# Designing an antibody Fv against a bacterial DUF4911 domain-containing protein

Target sequence: MSPSHEKGTAFESSVIAIPPARIAEFKAIIESYDNLATLRTEDPRRHHLRLYFASDQKDTVNQLIESLRERFEIRRLL

Starting Fv, each chain numbered sequentially: VH: EVKLVESGGGLVQPGGSLKLSCATSGFPIRNHAMYWVRQNSEKRLEWVAFISASGSSTFYADIVKGRFTISRDNAKNTLYLQMSRLKSEDTAMYYCTRVKLQFIKDTKMFVFIEDWGQGTLVTVSA VL: DIQMTQTTSSLSASLGDRVTISCRASQDLGKYFNWYQQKPDGTVKLLIFYTNSLKSGVPSRFSGSGSGTDYSLTISNLEQEDIATYFCQQHRSFPWTFGGGTKLEIL

Predicted starting complex, target first:
Amino acid sequence: MSPSHEKGTAFESSVIAIPPARIAEFKAIIESYDNLATLRTEDPRRHHLRLYFASDQKDTVNQLIESLRERFEIRRLL
Amino acid sequence: EVKLVESGGGLVQPGGSLKLSCATSGFPIRNHAMYWVRQNSEKRLEWVAFISASGSSTFYADIVKGRFTISRDNAKNTLYLQMSRLKSEDTAMYYCTRVKLQFIKDTKMFVFIEDWGQGTLVTVSA
Amino acid sequence: DIQMTQTTSSLSASLGDRVTISCRASQDLGKYFNWYQQKPDGTVKLLIFYTNSLKSGVPSRFSGSGSGTDYSLTISNLEQEDIATYFCQQHRSFPWTFGGGTKLEIL
């Protein structure tokens, strides 16, 4: 492991769509985690949301989205 | 060990105000949504107010909207409920709760669980 | 809001009994359903979450079951410390609502 090459943290994002009535609840849930992901509005008129997360958290974020997918009717948009 | 300790309850006249506090330890409050639940004189449990971990999202039960304000001080690990224009129907034991995401290994699901404080009694009486 | 109904408000049983407490929801919960225990001193703790997952530290004589709108809590080999009021709660959609409670008493 090269400590000097590991200084930067790579970040990724995912774009999702959620029914408008559930966005506030979903945001509160995502904000309930220990800096796992940051949620931003991607397109307010289409109710697209963008989640930002560190690359080393990708599997955890994907597992969380999958756990919430049916409950929140989440559609993944790239 | 997670602890939540409510304080600030007491006897107050209708129209009065109280500010409840919930002191927490054993976890960094900044990582958790929090909410207040009350148990009325009929022993029914009712949600009161909810606040996201950052404090950016708040929700209120219709019966308390405009009268109660939930807030948090993450640096002090403390949750607050400012109650104004109190009515007799606000008489209840008020509980502070911490919302935590729990992983269930068998189903590979994340679900919510809640840890409760001991409660603080608010009595609104002439 | 999702209504939660516990039609039995009080239940009496003897030490060592097996008791079952029921709760019905006004709509399908998809197993997003919890049980809480309130001791006589007012202390409330989570017993079971997601229908049948035991909270850490809860004795294995507690178990949960159900699906859709019908859920139950079973206490096998009833002990004195199990004297409490038991509340159901849905966690399907906010606001997270509670049943009216079932008080368990020893004969």

All structures and effects on binding here are a model's predictions, plausible guesses rather than measurements.

## Candidate 1

Q: What do heavy A53V, S56T and S57D do?

A: Predicted binding is reduced. Originally, heavy S56 hydrogen-bonds to target E31, while heavy A53 and S57 graze the helix around it. The mutant cannot be placed reliably. An aspartate near that glutamate might be repelled, but no mutation is tested alone.

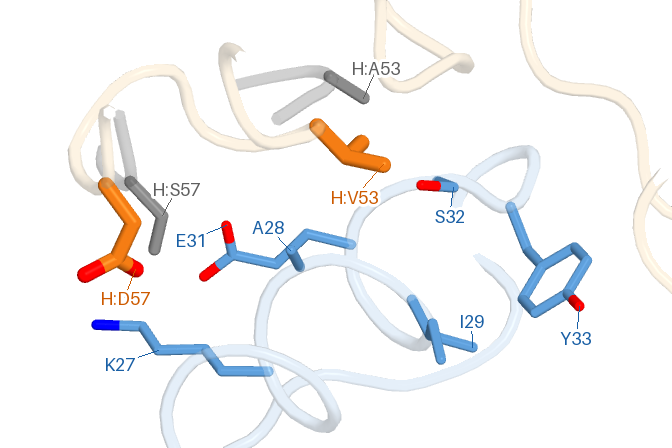
Heavy A53V and S57D overlaid on the earlier pose near target K27, A28, E31 and S32, with old side chains gray, new ones orange and target residues blue. Here and below, any dashes link polar atoms that lie close in one sampled model; the text follows the consensus of the predictions, so the two can differ.

## Candidate 2

Q: How about heavy S54G and L101Y with light F94S?

A: This candidate ranks lower. In the starting design, heavy S54 hydrogen-bonds to target E31, heavy L101 rests against target Y33, and light F94 lies against target E25. All are replaced together and the new pose is uncertain, so the cause stays open.

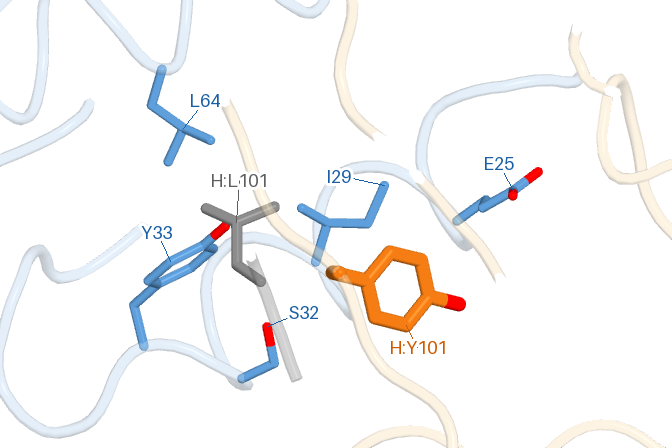
Heavy L101Y near target I29, S32 and Y33.

## Candidate 3

Q: What happens with heavy L101E alone?

A: It is expected to be a weaker binder. Leucine offers the ring of target Y33 a nonpolar partner, which a charged glutamate would probably replace poorly. No dependable pose emerges to confirm this.

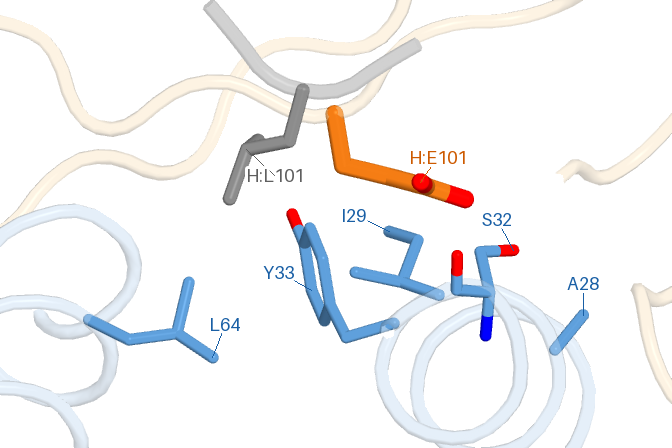
Heavy L101E overlaid on the earlier pose near target I29, S32 and Y33.

## Candidate 4

Q: What does light R92F change?

A: Predicted binding is improved, and this becomes the current lead. The backbone hydrogen bond to target R71 persists, another forms to target R22, and the new ring lies against R71. Heavy F112 also gains contact with target Y33. Among target arginines, an aromatic ring plausibly fits better than another positive charge.

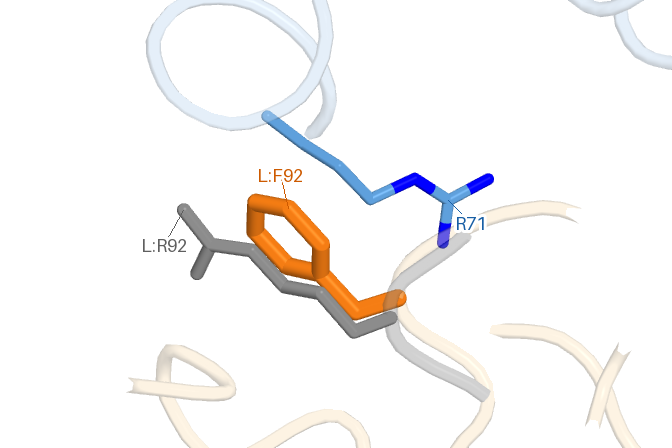
Light R92F beside target R71.

## Candidate 5

Q: How do heavy N31S and A53P with light W96R fare?

A: They bring a large predicted loss. In the current lead, heavy N31 touches target D34, heavy A53 touches target S32, and light W96 skims target E25. Proline could strain its loop, or removing tryptophan could disturb the pairing of the chains, but without a trustworthy pose these are guesses.

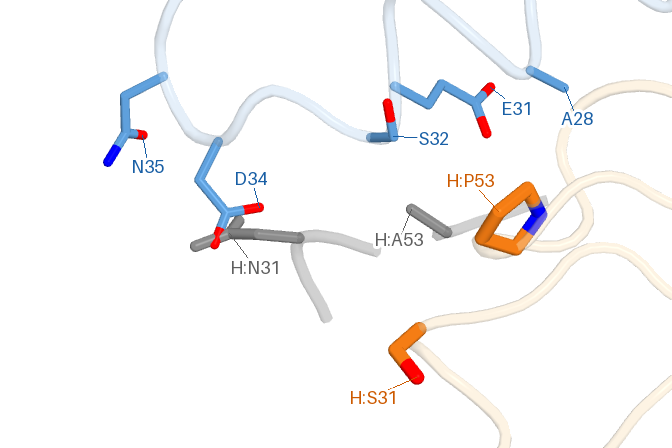
Heavy A53P and N31S near target E31, S32 and D34.

## Candidate 6

Q: What follows from light F94A?

A: It is predicted to destabilize the complex severely. Light F94 lies against target E25 and hydrogen-bonds to it through the backbone. Alanine could in principle keep that bond, yet the mutant finds no reliable position. The ring itself probably matters, consistent with candidate 2, where serine replaces it.

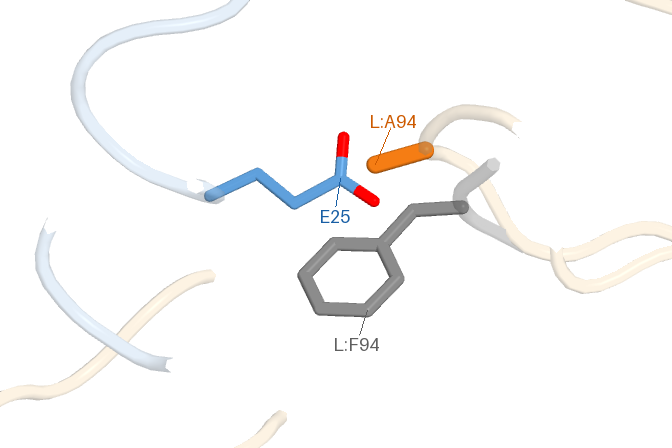
Light F94A beside target E25.

## Candidate 7

Q: And light S93V?

A: The candidate ranks lower. Serine only brushes target R22 and E25, whereas valine presses against R22. The added contact does not explain the loss, though a small polar residue may suit these charged neighbors better.

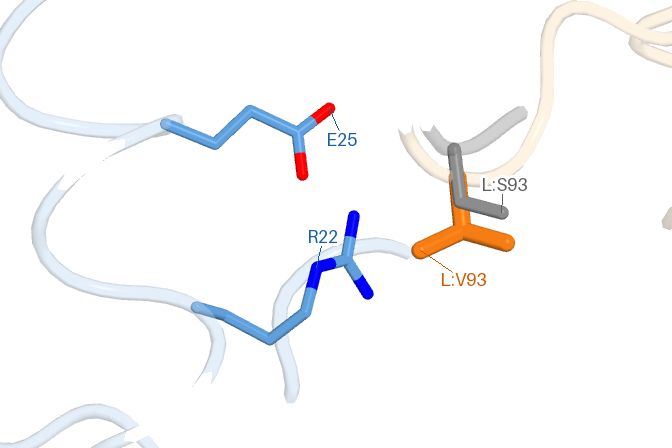
Light S93V near target R22 and E25.

## Candidate 8

Q: What comes of light G30L, Y32W and H91D?

A: The predicted gain is large, making this the current lead, with light R92F retained. Light L30 reaches target E70, where glycine had no lasting contact. Light W32 gives up tyrosine's hydrogen bond to the target S67 backbone but covers target L68 as well as R71. Light D91 keeps the backbone bond to R71. Broader nonpolar contact and a negative charge near arginine could both help; their contributions cannot be separated.

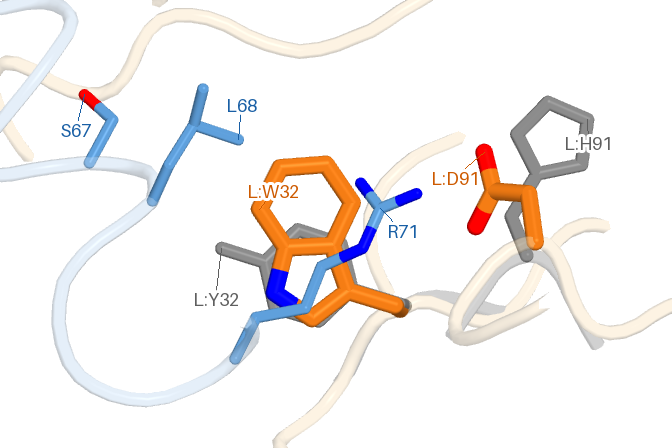
Light Y32W and H91D near target S67, L68 and R71.

## Candidate 9

Q: What is the effect of heavy S56G?

A: Predicted binding is essentially unchanged, so the current lead stays. By now heavy S56 only grazes target E31, and glycine loses even that. Meanwhile, heavy A33 meets target S32, and the backbones of heavy A53 and target E31 hydrogen-bond. The serine side chain appears dispensable.

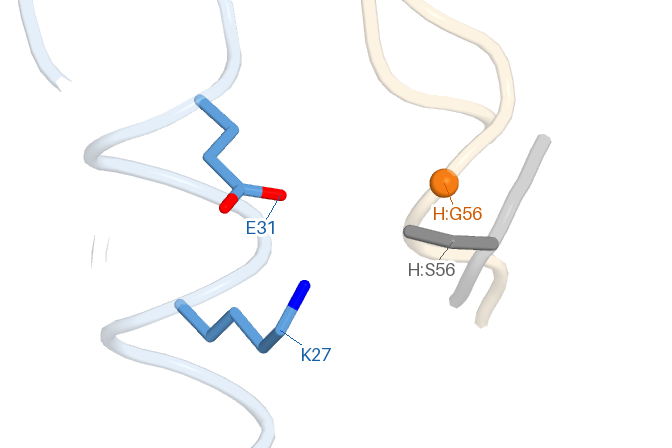
Heavy S56G near target K27 and E31.

## Candidate 10

Q: What about heavy A33P and F59I with light S93R?

A: This is expected to be a much weaker binder. Heavy P33 sits closer against target S32, while heavy I59 trades phenylalanine's contacts with target A24 and A28 for E25. Light R93 brings a positive charge against target R22. Repulsion is a plausible cause, but the other mutations may contribute.

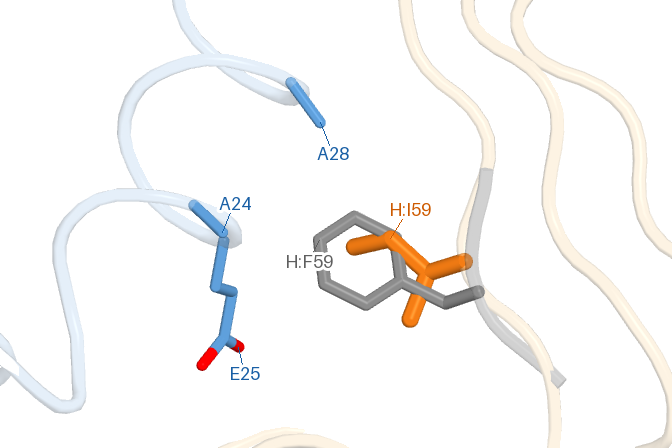
Heavy F59I near target A24, E25 and A28.

## Candidate 11

Q: Where do heavy A53V, S57L and F59L rank?

A: About level with the current lead, which is kept. Heavy V53 touches target E31 as well as S32, heavy L57 maintains contact with target A28, and heavy L59 loses A28 and only skims A24. Elsewhere, heavy F112 meets target S32 and light W96 hydrogen-bonds to target E25. Gains and losses may cancel.

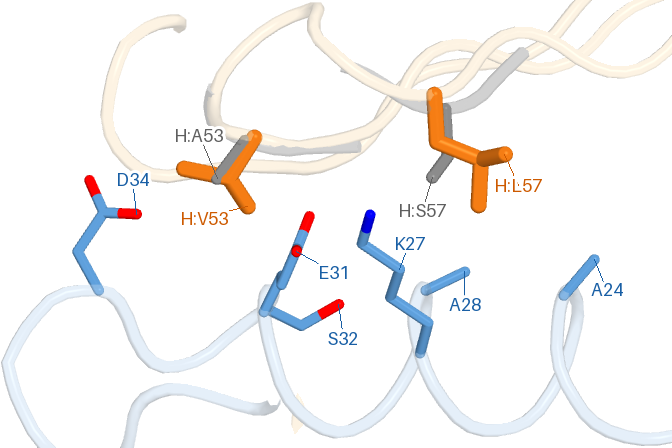
Heavy A53V and S57L near target A28, E31 and S32.

## Candidate 12

Q: What does heavy F110V do?

A: Predicted binding is reduced. Phenylalanine spans target T60, Q63 and L64, with a backbone hydrogen bond to S67; valine holds none of these. Heavy K108 and M109 shift onto this helix, and heavy F112 loses target I29. Valine seems too short to anchor the loop.

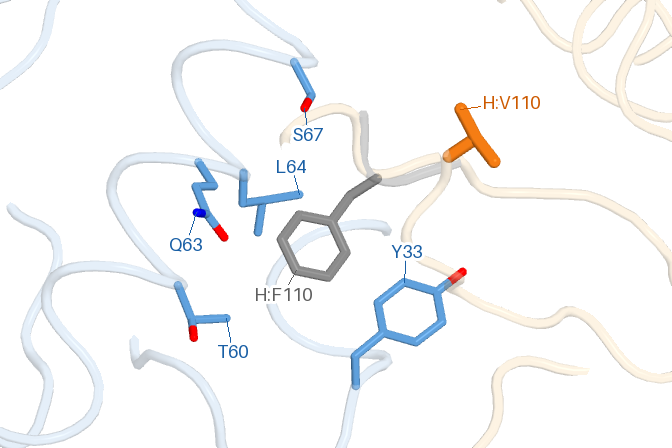
Heavy F110V near target T60, Q63, L64 and S67.

## Candidate 13

Q: How does heavy S52T compare?

A: It ranks about the same and is not adopted. Serine lightly touches target A28 and S32; threonine settles against A28, and heavy A33 meets S32. The extra methyl group apparently fits without adding much.

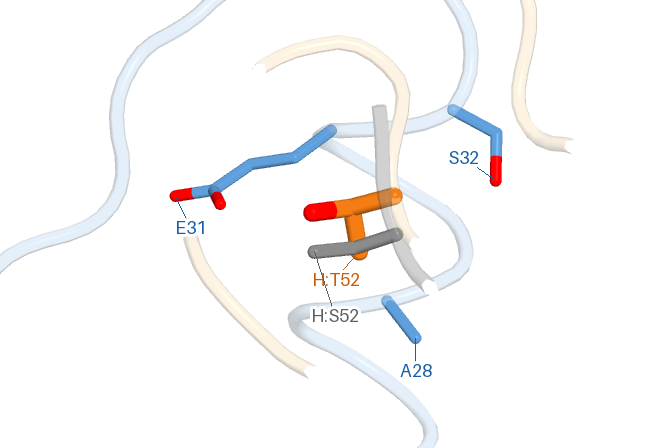
Heavy S52T near target A28, E31 and S32.

## Candidate 14

Q: What results from heavy F50H with light D91L and F92Y?

A: There is no clear predicted change, and the current lead stands. Heavy H50 loses phenylalanine's contact with target A28, while heavy H32 and A53 gain backbone hydrogen bonds to target S32. Light Y92 keeps its predecessor's contacts and adds a hydrogen bond to the target R71 backbone. Light L91 preserves its own backbone bond to R71, suggesting that a negative charge is not essential there.

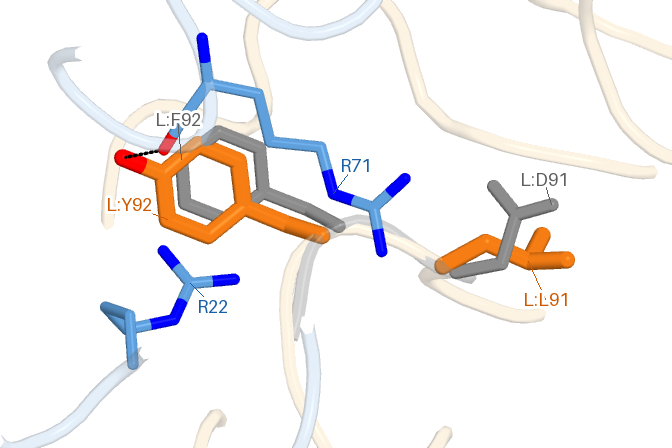
Light F92Y and D91L near target R22 and R71.

## Candidate 15

Q: What happens with heavy K108I?

A: It gives a predicted loss. Lysine's backbone hydrogen-bonds to target Q63. Isoleucine instead covers target T60, Q63 and L64 and bonds to S67 through its backbone, while heavy F110 loses T60, Q63 and its S67 bond. The isoleucine seems to displace a better anchor.

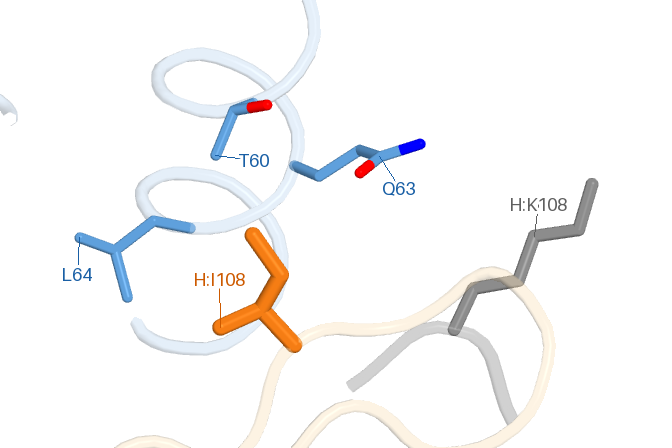
Heavy K108I near target T60, Q63 and L64, with the old binder overlaid on the new pose.

## What the target wants

Candidate 8 is best overall, carrying light G30L, Y32W, H91D and R92F. It ranks far above the start, with moderate confidence in its predicted interface.

Final sequence: VH: EVKLVESGGGLVQPGGSLKLSCATSGFPIRNHAMYWVRQNSEKRLEWVAFISASGSSTFYADIVKGRFTISRDNAKNTLYLQMSRLKSEDTAMYYCTRVKLQFIKDTKMFVFIEDWGQGTLVTVSA VL: DIQMTQTTSSLSASLGDRVTISCRASQDLLKWFNWYQQKPDGTVKLLIFYTNSLKSGVPSRFSGSGSGTDYSLTISNLEQEDIATYFCQQDFSFPWTFGGGTKLEIL

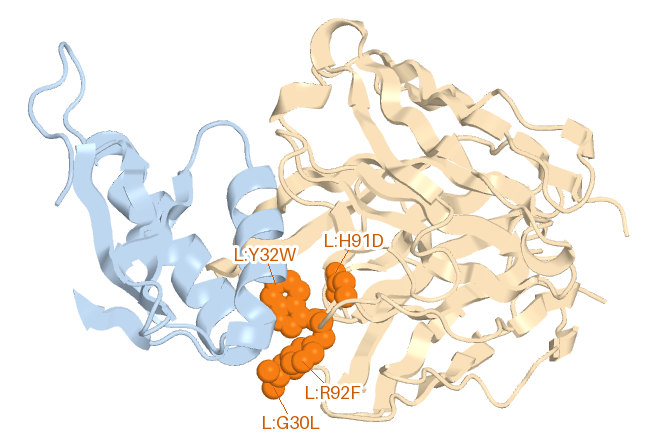
The final complex, with target pale blue, binder pale orange and mutated side chains as orange spheres.

The predictions favor aromatic rings around target R71, at light 92 and, as part of a combined change, light 32, with leucine at light 30 reaching target E70. Light 91 bonds through its backbone and appears permissive. They also favor keeping light F94 against target E25, heavy F110 across target T60, Q63 and L64, and nonpolar heavy L101 against target Y33. Heavy 52 and 56 tolerate small changes.

They disfavor shrinking light F94 or heavy F110, glutamate at heavy 101, a competing isoleucine at heavy 108, valine at light 93 and probably positive charge beside target R22 and R71.